Target, an acyl-CoA thioesterase from the Bacteroidota/Chlorobiota group: MIVHHTTTYRVRYADTDKMQYMYNGNYLTLFEIGRTELLRACNLPYAELERDGYLLPVMEARVFFKKPAFYDDVLLVECTYKVELKPTILLQYRILRGDELVAEGYTLHTFVDNESRKPIRPPKVFFTAIEEYGKTHGETEEA

Starting minibinder, 63 residues: QKLVVRIEIERRKTPYTDSLRVTVYYADGGFFMVYLVVARDDPKADEKFEEVIREVLEEALSQ

In silico complex, binder last:
Amino acid sequence: MIVHHTTTYRVRYADTDKMQYMYNGNYLTLFEIGRTELLRACNLPYAELERDGYLLPVMEARVFFKKPAFYDDVLLVECTYKVELKPTILLQYRILRGDELVAEGYTLHTFVDNESRKPIRPPKVFFTAIEEYGKTHGETEEA
Amino acid sequence: QKLVVRIEIERRKTPYTDSLRVTVYYADGGFFMVYLVVARDDPKADEKFEEVIREVLEEALSQ
Repeated sequence: MIVHHTTTYRVRYADTDKMQYMYNGNYLTLFEIGRTELLRACNLPYAELERDGYLLPVMEARVFFKKPAFYDDVLLVECTYKVELKPTILLQYRILRGDELVAEGYTLHTFVDNESRKPIRPPKVFFTAIEEYGKTHGETEEA
Repeated sequence: QKLVVRIEIERRKTPYTDSLRVTVYYADGGFFMVYLVVARDDPKADEKFEEVIREVLEEALSQ
């Protein structure tokens, strides 16, 4: 099962330098927005996960980009998750301006129990939420 | 067809992260960049960064 969600983001003046180019670090912030909104669409927003004692730290992040984003650009932030029974969660991202690929990349996460501060397997509530979302919004799992 | 005029490589280590940024600039004003961030103590950081550099150079020369 593959699930994905697309969020629209308008580049703000605060996101850019004096040349009106988006700061490099802001692409990782766009990835965060993308995954946050995916989980919200699954009825499992980050605030709820944290209240339930689950943390989802980023262990690795990669950005590949070819095109600057400018003030007032409207970007599509796509976040994709291929559901697998693995100890880590790999989220993939594409940032588009119209049909033009501005950037792409990934973040790799592990679940951590907030009380023990130890890595744990992804909780069943996470897979249940993703599976429910996928029934109406998901795609067939890739071969 | 595309002529590479500049390649920038920056490695930065903070108390929490180890990161590599590689940027390729072309004569026509085009560019691309790869940015990889790992945990400060990632035992494979050097290997991962070397792979990124190799991938970037291959991409730059294929243009």

The site centres on a target strand running from M59 to F65, with the target's helical residues N24 and L28 nearby. The binder's third strand pairs with it through backbone hydrogen bonds, and its helix forms salt bridges with target E60 and R62. All structures and outcomes here are computed, not measured.

Each mutant is made from the current lead, initially the starting design. Residues belong to the binder unless marked as the target's.

## L36G/V37Y/K48E/E55D

Q: L36 rests against target E60 and R62, which form salt bridges with binder K48 and E55 respectively. V37's backbone bonds to target A61. True or false: L36G/V37Y/K48E/E55D would cost some binding.

A: True, much of the predicted binding is lost. The pose changes, and Y37 meets target P57, V58 and M59, while G36, E48 and D55 hold no steady contact. The broken salt bridges probably matter, but the mutations cannot be separated.

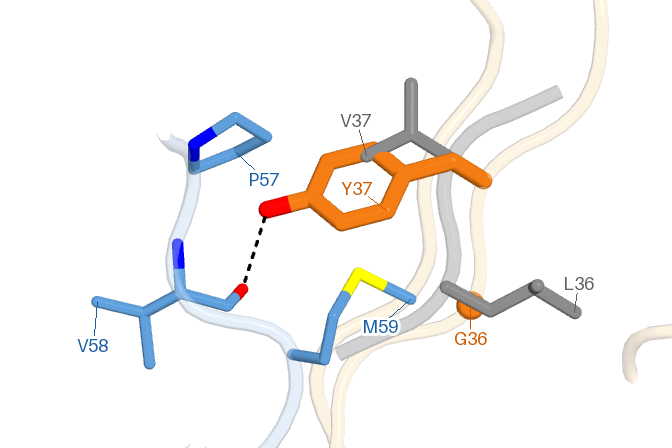
V37Y and L36G near target P57, V58 and M59, with the old binder overlaid on the new pose (old side chains gray, new orange, target blue). Here and below, any dashes link polar atoms that lie close in one sampled model; the text follows the consensus of the predictions, so the two can differ.

## E55Q

Q: Helix residue E55 pairs with target R62. True or false: E55Q makes a weaker binder.

A: True, it is predicted to be far weaker. Q55 still hydrogen-bonds to target R62, which suggests that a neutral amide cannot replace the negative charge.

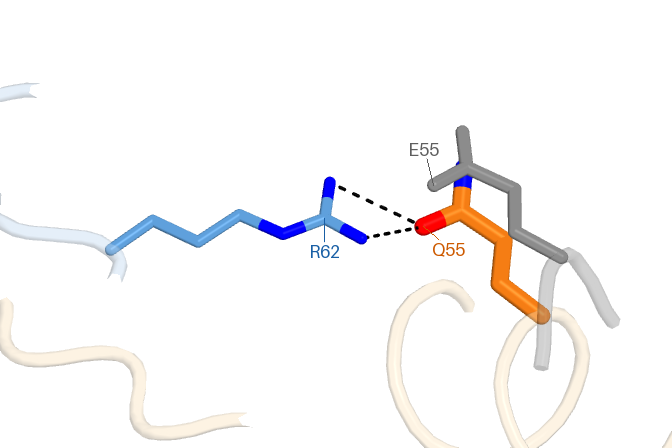
E55Q beside target R62.

## Y35F

Q: Y35, on the third strand, touches target L28 and backbone-bonds to target V63. Is Y35F a help, a hindrance, or neither?

A: Neither, really, by prediction, so the current lead stays. F35 keeps the same contacts, and the hydroxyl appears dispensable.

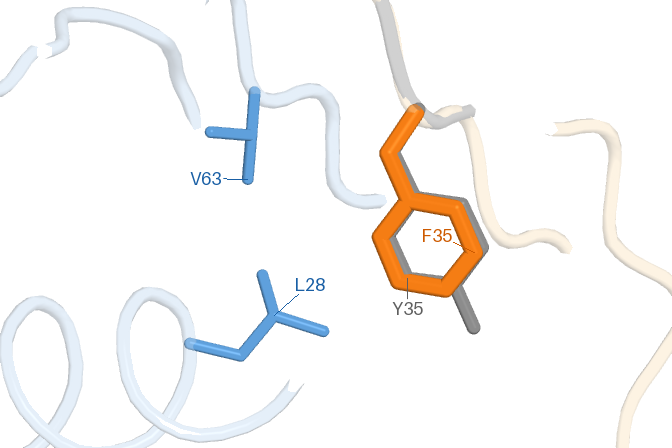
Y35F beside target L28 and V63.

## F31Y

Q: F31, early in the third strand, lies against target F65 and P68. What is the binding consequence of F31Y?

A: Reduced predicted binding. Y31 leaves target F65 and only grazes target K66 and P68. A polar hydroxyl may sit poorly in this nonpolar patch.

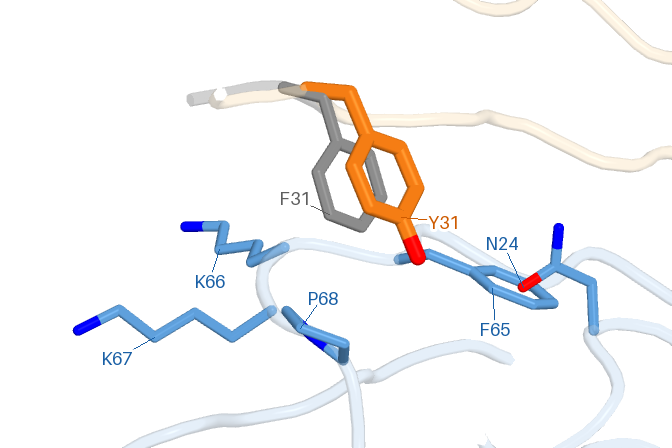
F31Y near target F65, K66 and P68.

## M33A

Q: Strand residue M33 contacts target N24 and F65, backbone-bonding to the latter. Would M33A disrupt binding?

A: No, modelled binding looks undisturbed, though the mutation is not carried forward. A33 loses target N24 but keeps its packing and backbone bond with target F65, so the long side chain seems optional.

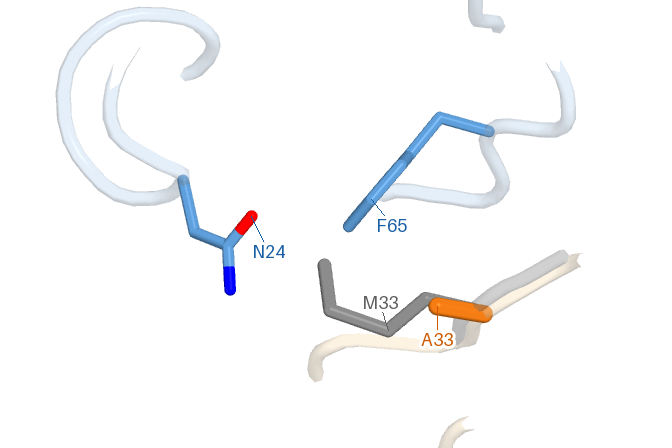
M33A beside target N24 and F65.

## F32Y

Q: Strand residue F32 leans on target F64. True or false: F32Y would cost some binding.

A: True, predicted binding falls. In a changed pose, Y32 still meets target F64 and also packs against and hydrogen-bonds to target R62. Satisfying the hydroxyl may draw the binder into a poorer arrangement.

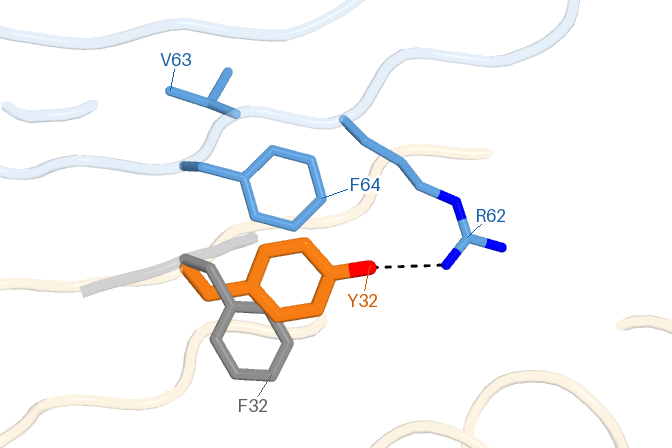
F32Y near target R62, V63 and F64, with the old binder overlaid on the new pose.

## R21L

Q: R21, on the second strand, just brushes target N24. True or false: R21L weakens the binder.

A: True, it is predicted to be weaker. L21 and Y35 now pack against target N24, but M33 loses that contact and F32 leaves target F64. Since M33A gives up target N24 harmlessly, the lost aromatic packing is the likelier cause.

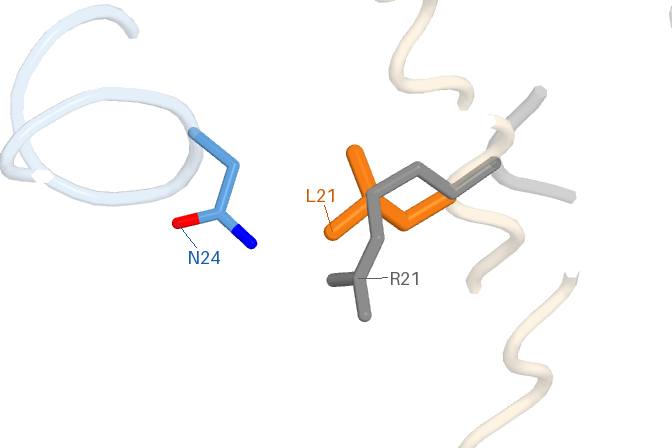
R21L beside target N24.

## L36P

Q: L36 sits mid-strand against target E60 and R62. What is your verdict on L36P: help, hindrance, or neither?

A: A large predicted hindrance, and the complex can no longer be modelled reliably. Proline lacks a backbone NH and restricts the chain's geometry, so it probably distorts the pairing strand.

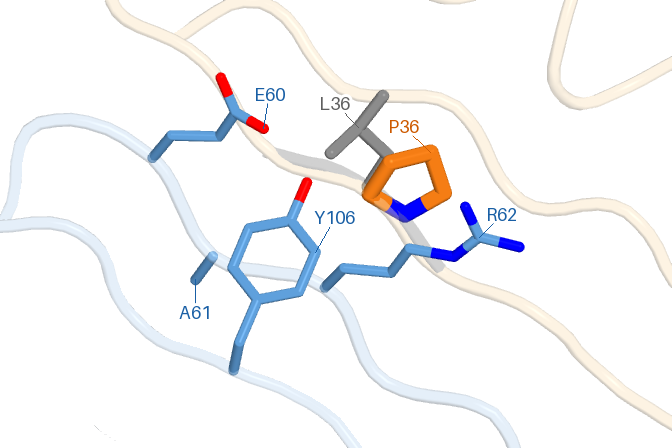
L36P overlaid on the earlier pose, near target E60, A61, R62 and Y106.

## L61K

Q: L61, late in the helix, has no steady target contact. How would you summarise the effect of L61K?

A: Enhanced predicted binding, and this mutant becomes the current lead. K61 makes no lasting contact either, so the interface does not explain the gain.

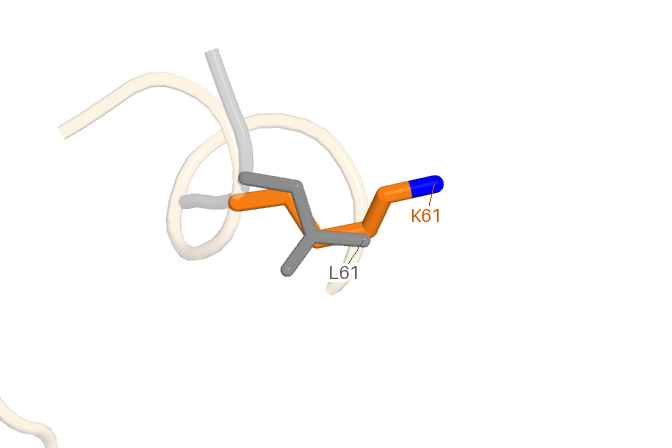
L61K, with no target residue close enough to draw.

## Y35L

Q: Y35 rests on target L28, its backbone paired with target V63. Would Y35L disrupt binding?

A: No, it enhances predicted binding and joins L61K in the current lead. L35 keeps the same partners. Given that phenylalanine makes little difference, a smaller, branched side chain may fit better than a ring, though the contacts do not establish this.

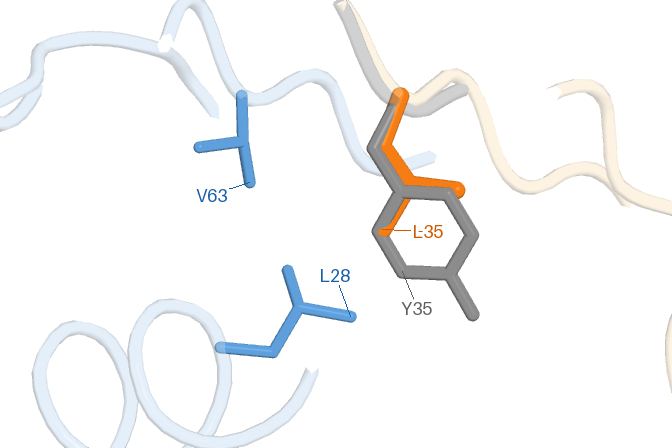
Y35L beside target L28 and V63.

## V5A/R6L/R21E/L35E

Q: First-strand V5 and R6 lack steady target contacts, R21 grazes target N24, and L35 packs against target L28. True or false: V5A/R6L/R21E/L35E would cost some binding.

A: True, computed binding drops. E35 keeps the backbone bond to target V63 but loses target L28, while contacts at the other mutated positions are unchanged. A charge at this hydrophobic spot is a plausible cause, although L35E is not tested alone.

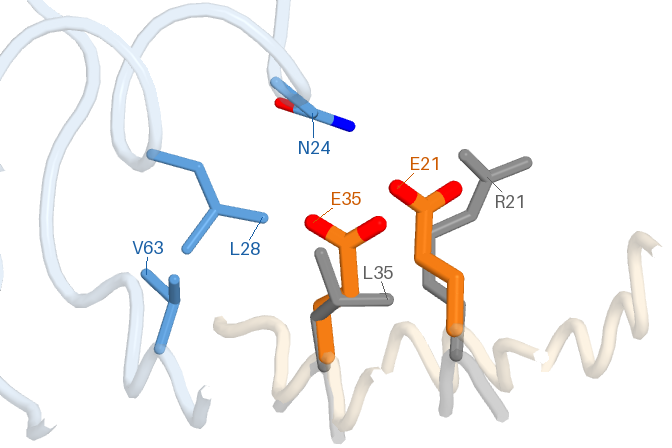
L35E and R21E near target N24, L28 and V63.

## M33K

Q: M33 lies against target N24 and F65. True or false: M33K makes a weaker binder.

A: True, it is expected to be weaker. K33 keeps its packing and backbone bond with target F65. L35 gains contact with that ring as F31 loses it, and helix residue E59 loses the contact it has with target F64 in the current lead. Since alanine is tolerated, the trouble is probably the added charge.

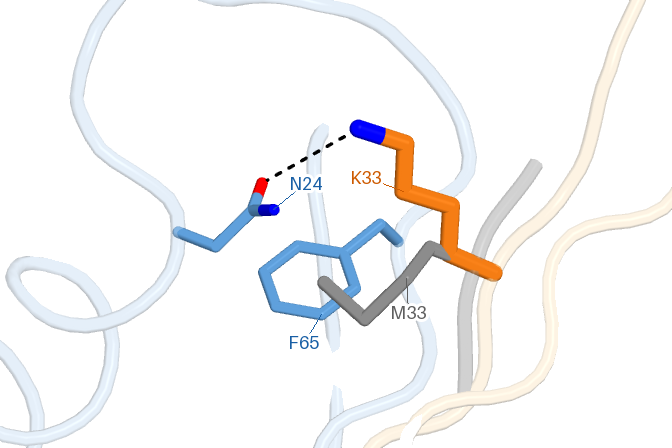
M33K beside target N24 and F65.

## E55Y

Q: E55 reaches from the helix to form a salt bridge with target R62. Is E55Y a help, a hindrance, or neither?

A: A large hindrance to predicted binding. Y55 abandons target R62 for target F64, which binder F32 and E59 no longer touch. As with E55Q, the missing charge is the likely problem, perhaps compounded here by crowding.

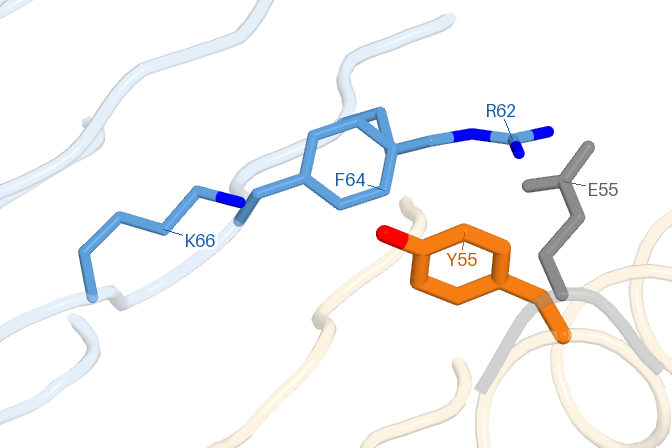
E55Y near target R62, F64 and K66.

## F31I/V34D/L35M/A39F

Q: Along the third strand, F31 meets target F65, V34 meets target R62 and F64, L35 meets target L28, and A39 skims target M59. What is the binding consequence of F31I/V34D/L35M/A39F?

A: Reduced predicted binding, despite new contacts. D34 forms a salt bridge with target R62, M35 adds packing against target V63, and F39 covers target V58 and M59, backbone-bonding to the latter. I31 keeps target F65, but E59 loses target F64. Aspartate's poor fit in strands may contribute, though no single mutation can be blamed.

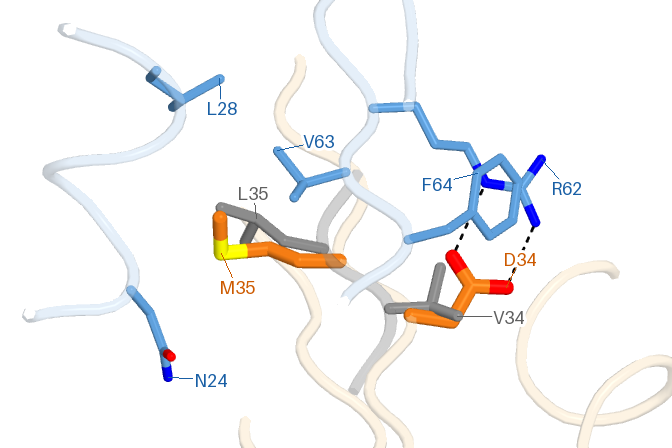
L35M and V34D near target L28, R62, V63 and F64.

## Q1G/P15R/T17F/A39L

Q: Loop residues Q1 and P15 and second-strand T17 have no steady target contact, and A39 only skims target M59. Would Q1G/P15R/T17F/A39L disrupt binding?

A: No, it enhances predicted binding, and all four mutations enter the current lead. L39 packs against target M59 and bonds to its backbone, F17 grazes target V58, and G1 and R15 make no lasting contact. Longer strand pairing may explain the gain, but the credit belongs to the set.

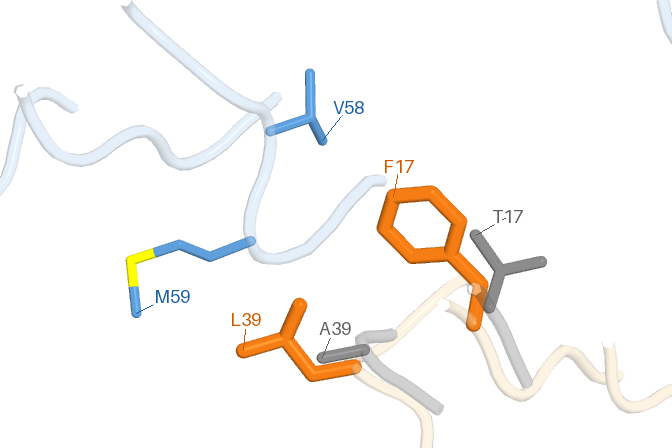
A39L and T17F near target V58 and M59.

## Q63R

Q: The last residue, Q63, has no steady target contact. True or false: Q63R would cost some binding.

A: False; predicted binding is retained, and the current lead stays. R63 only brushes target F64 and K66, probably too loosely to matter.

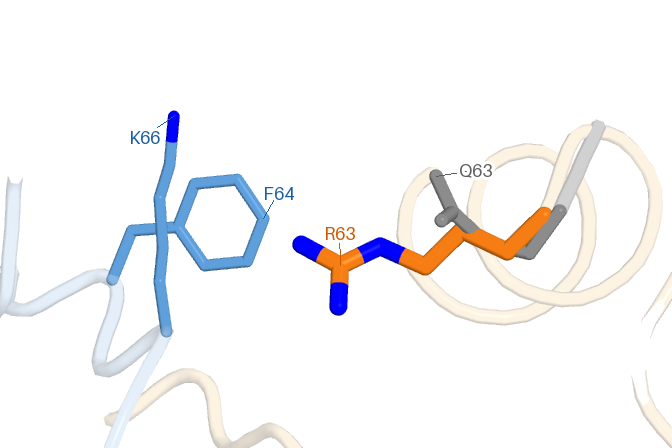
Q63R near target F64 and K66.

## V34W

Q: Strand residue V34 nestles against target R62 and F64. True or false: V34W weakens the binder.

A: True, it is predicted to be far weaker. The pose shifts, and W34 leaves target F64 to lie against target E60 and R62, hydrogen-bonding to the glutamate. Tryptophan is probably too bulky for the space valine fills.

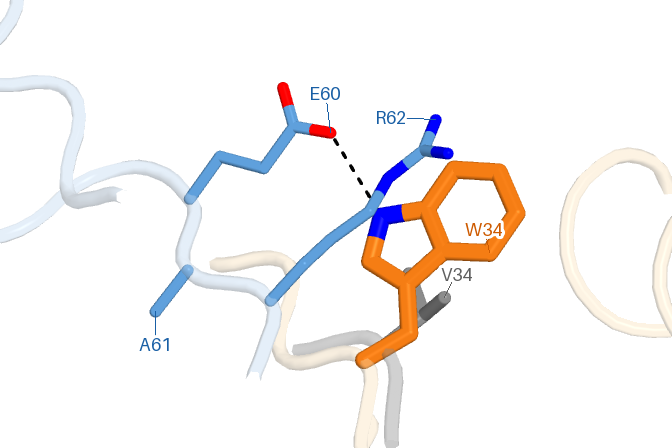
V34W near target E60, A61 and R62, with the old binder overlaid on the new pose.

## What this target wants

The best design, Q1G/P15R/T17F/Y35L/A39L/L61K, has a confidently modelled interface and is predicted to bind far better than the start.

Its sequence: GKLVVRIEIERRKTRYFDSLRVTVYYADGGFFMVLLVVLRDDPKADEKFEEVIREVLEEAKSQ

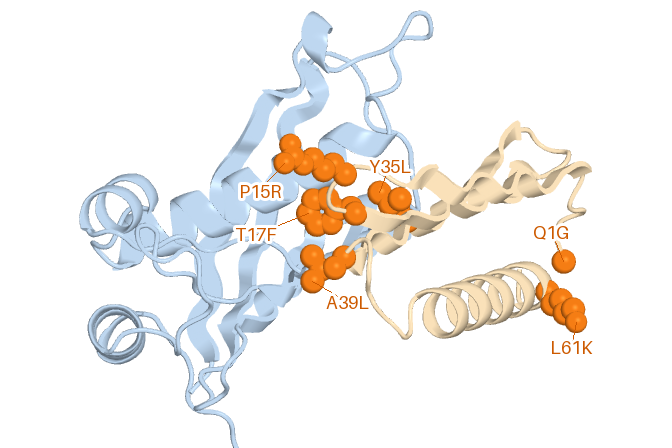
The final complex, with the target pale blue, the binder pale orange and side chains that differ from the start as orange spheres.

The predictions favor an unbroken strand whose positions 33, 35, 37 and 39 backbone-bond to target F65, V63, A61 and M59 respectively. They prefer phenylalanine to tyrosine at 31 and 32, against target F65 and F64, along with compact valine at 34 and leucine at 35 and 36. Leucine at 39 looks useful, though it is tested only in combination, and position 33 accepts methionine or alanine.

Beyond that strand, they strongly favor glutamate at 55, facing target R62. The best design also keeps K48 opposite target E60, and arginine at 21 and lysine at 61 each fare better than leucine.

They disfavor proline at 36, bulk at 34, lysine at 33, probably a charge at 35, and losing the negative charge at 55. New contacts that displace the existing packing or shift the pose bring no predicted gain here.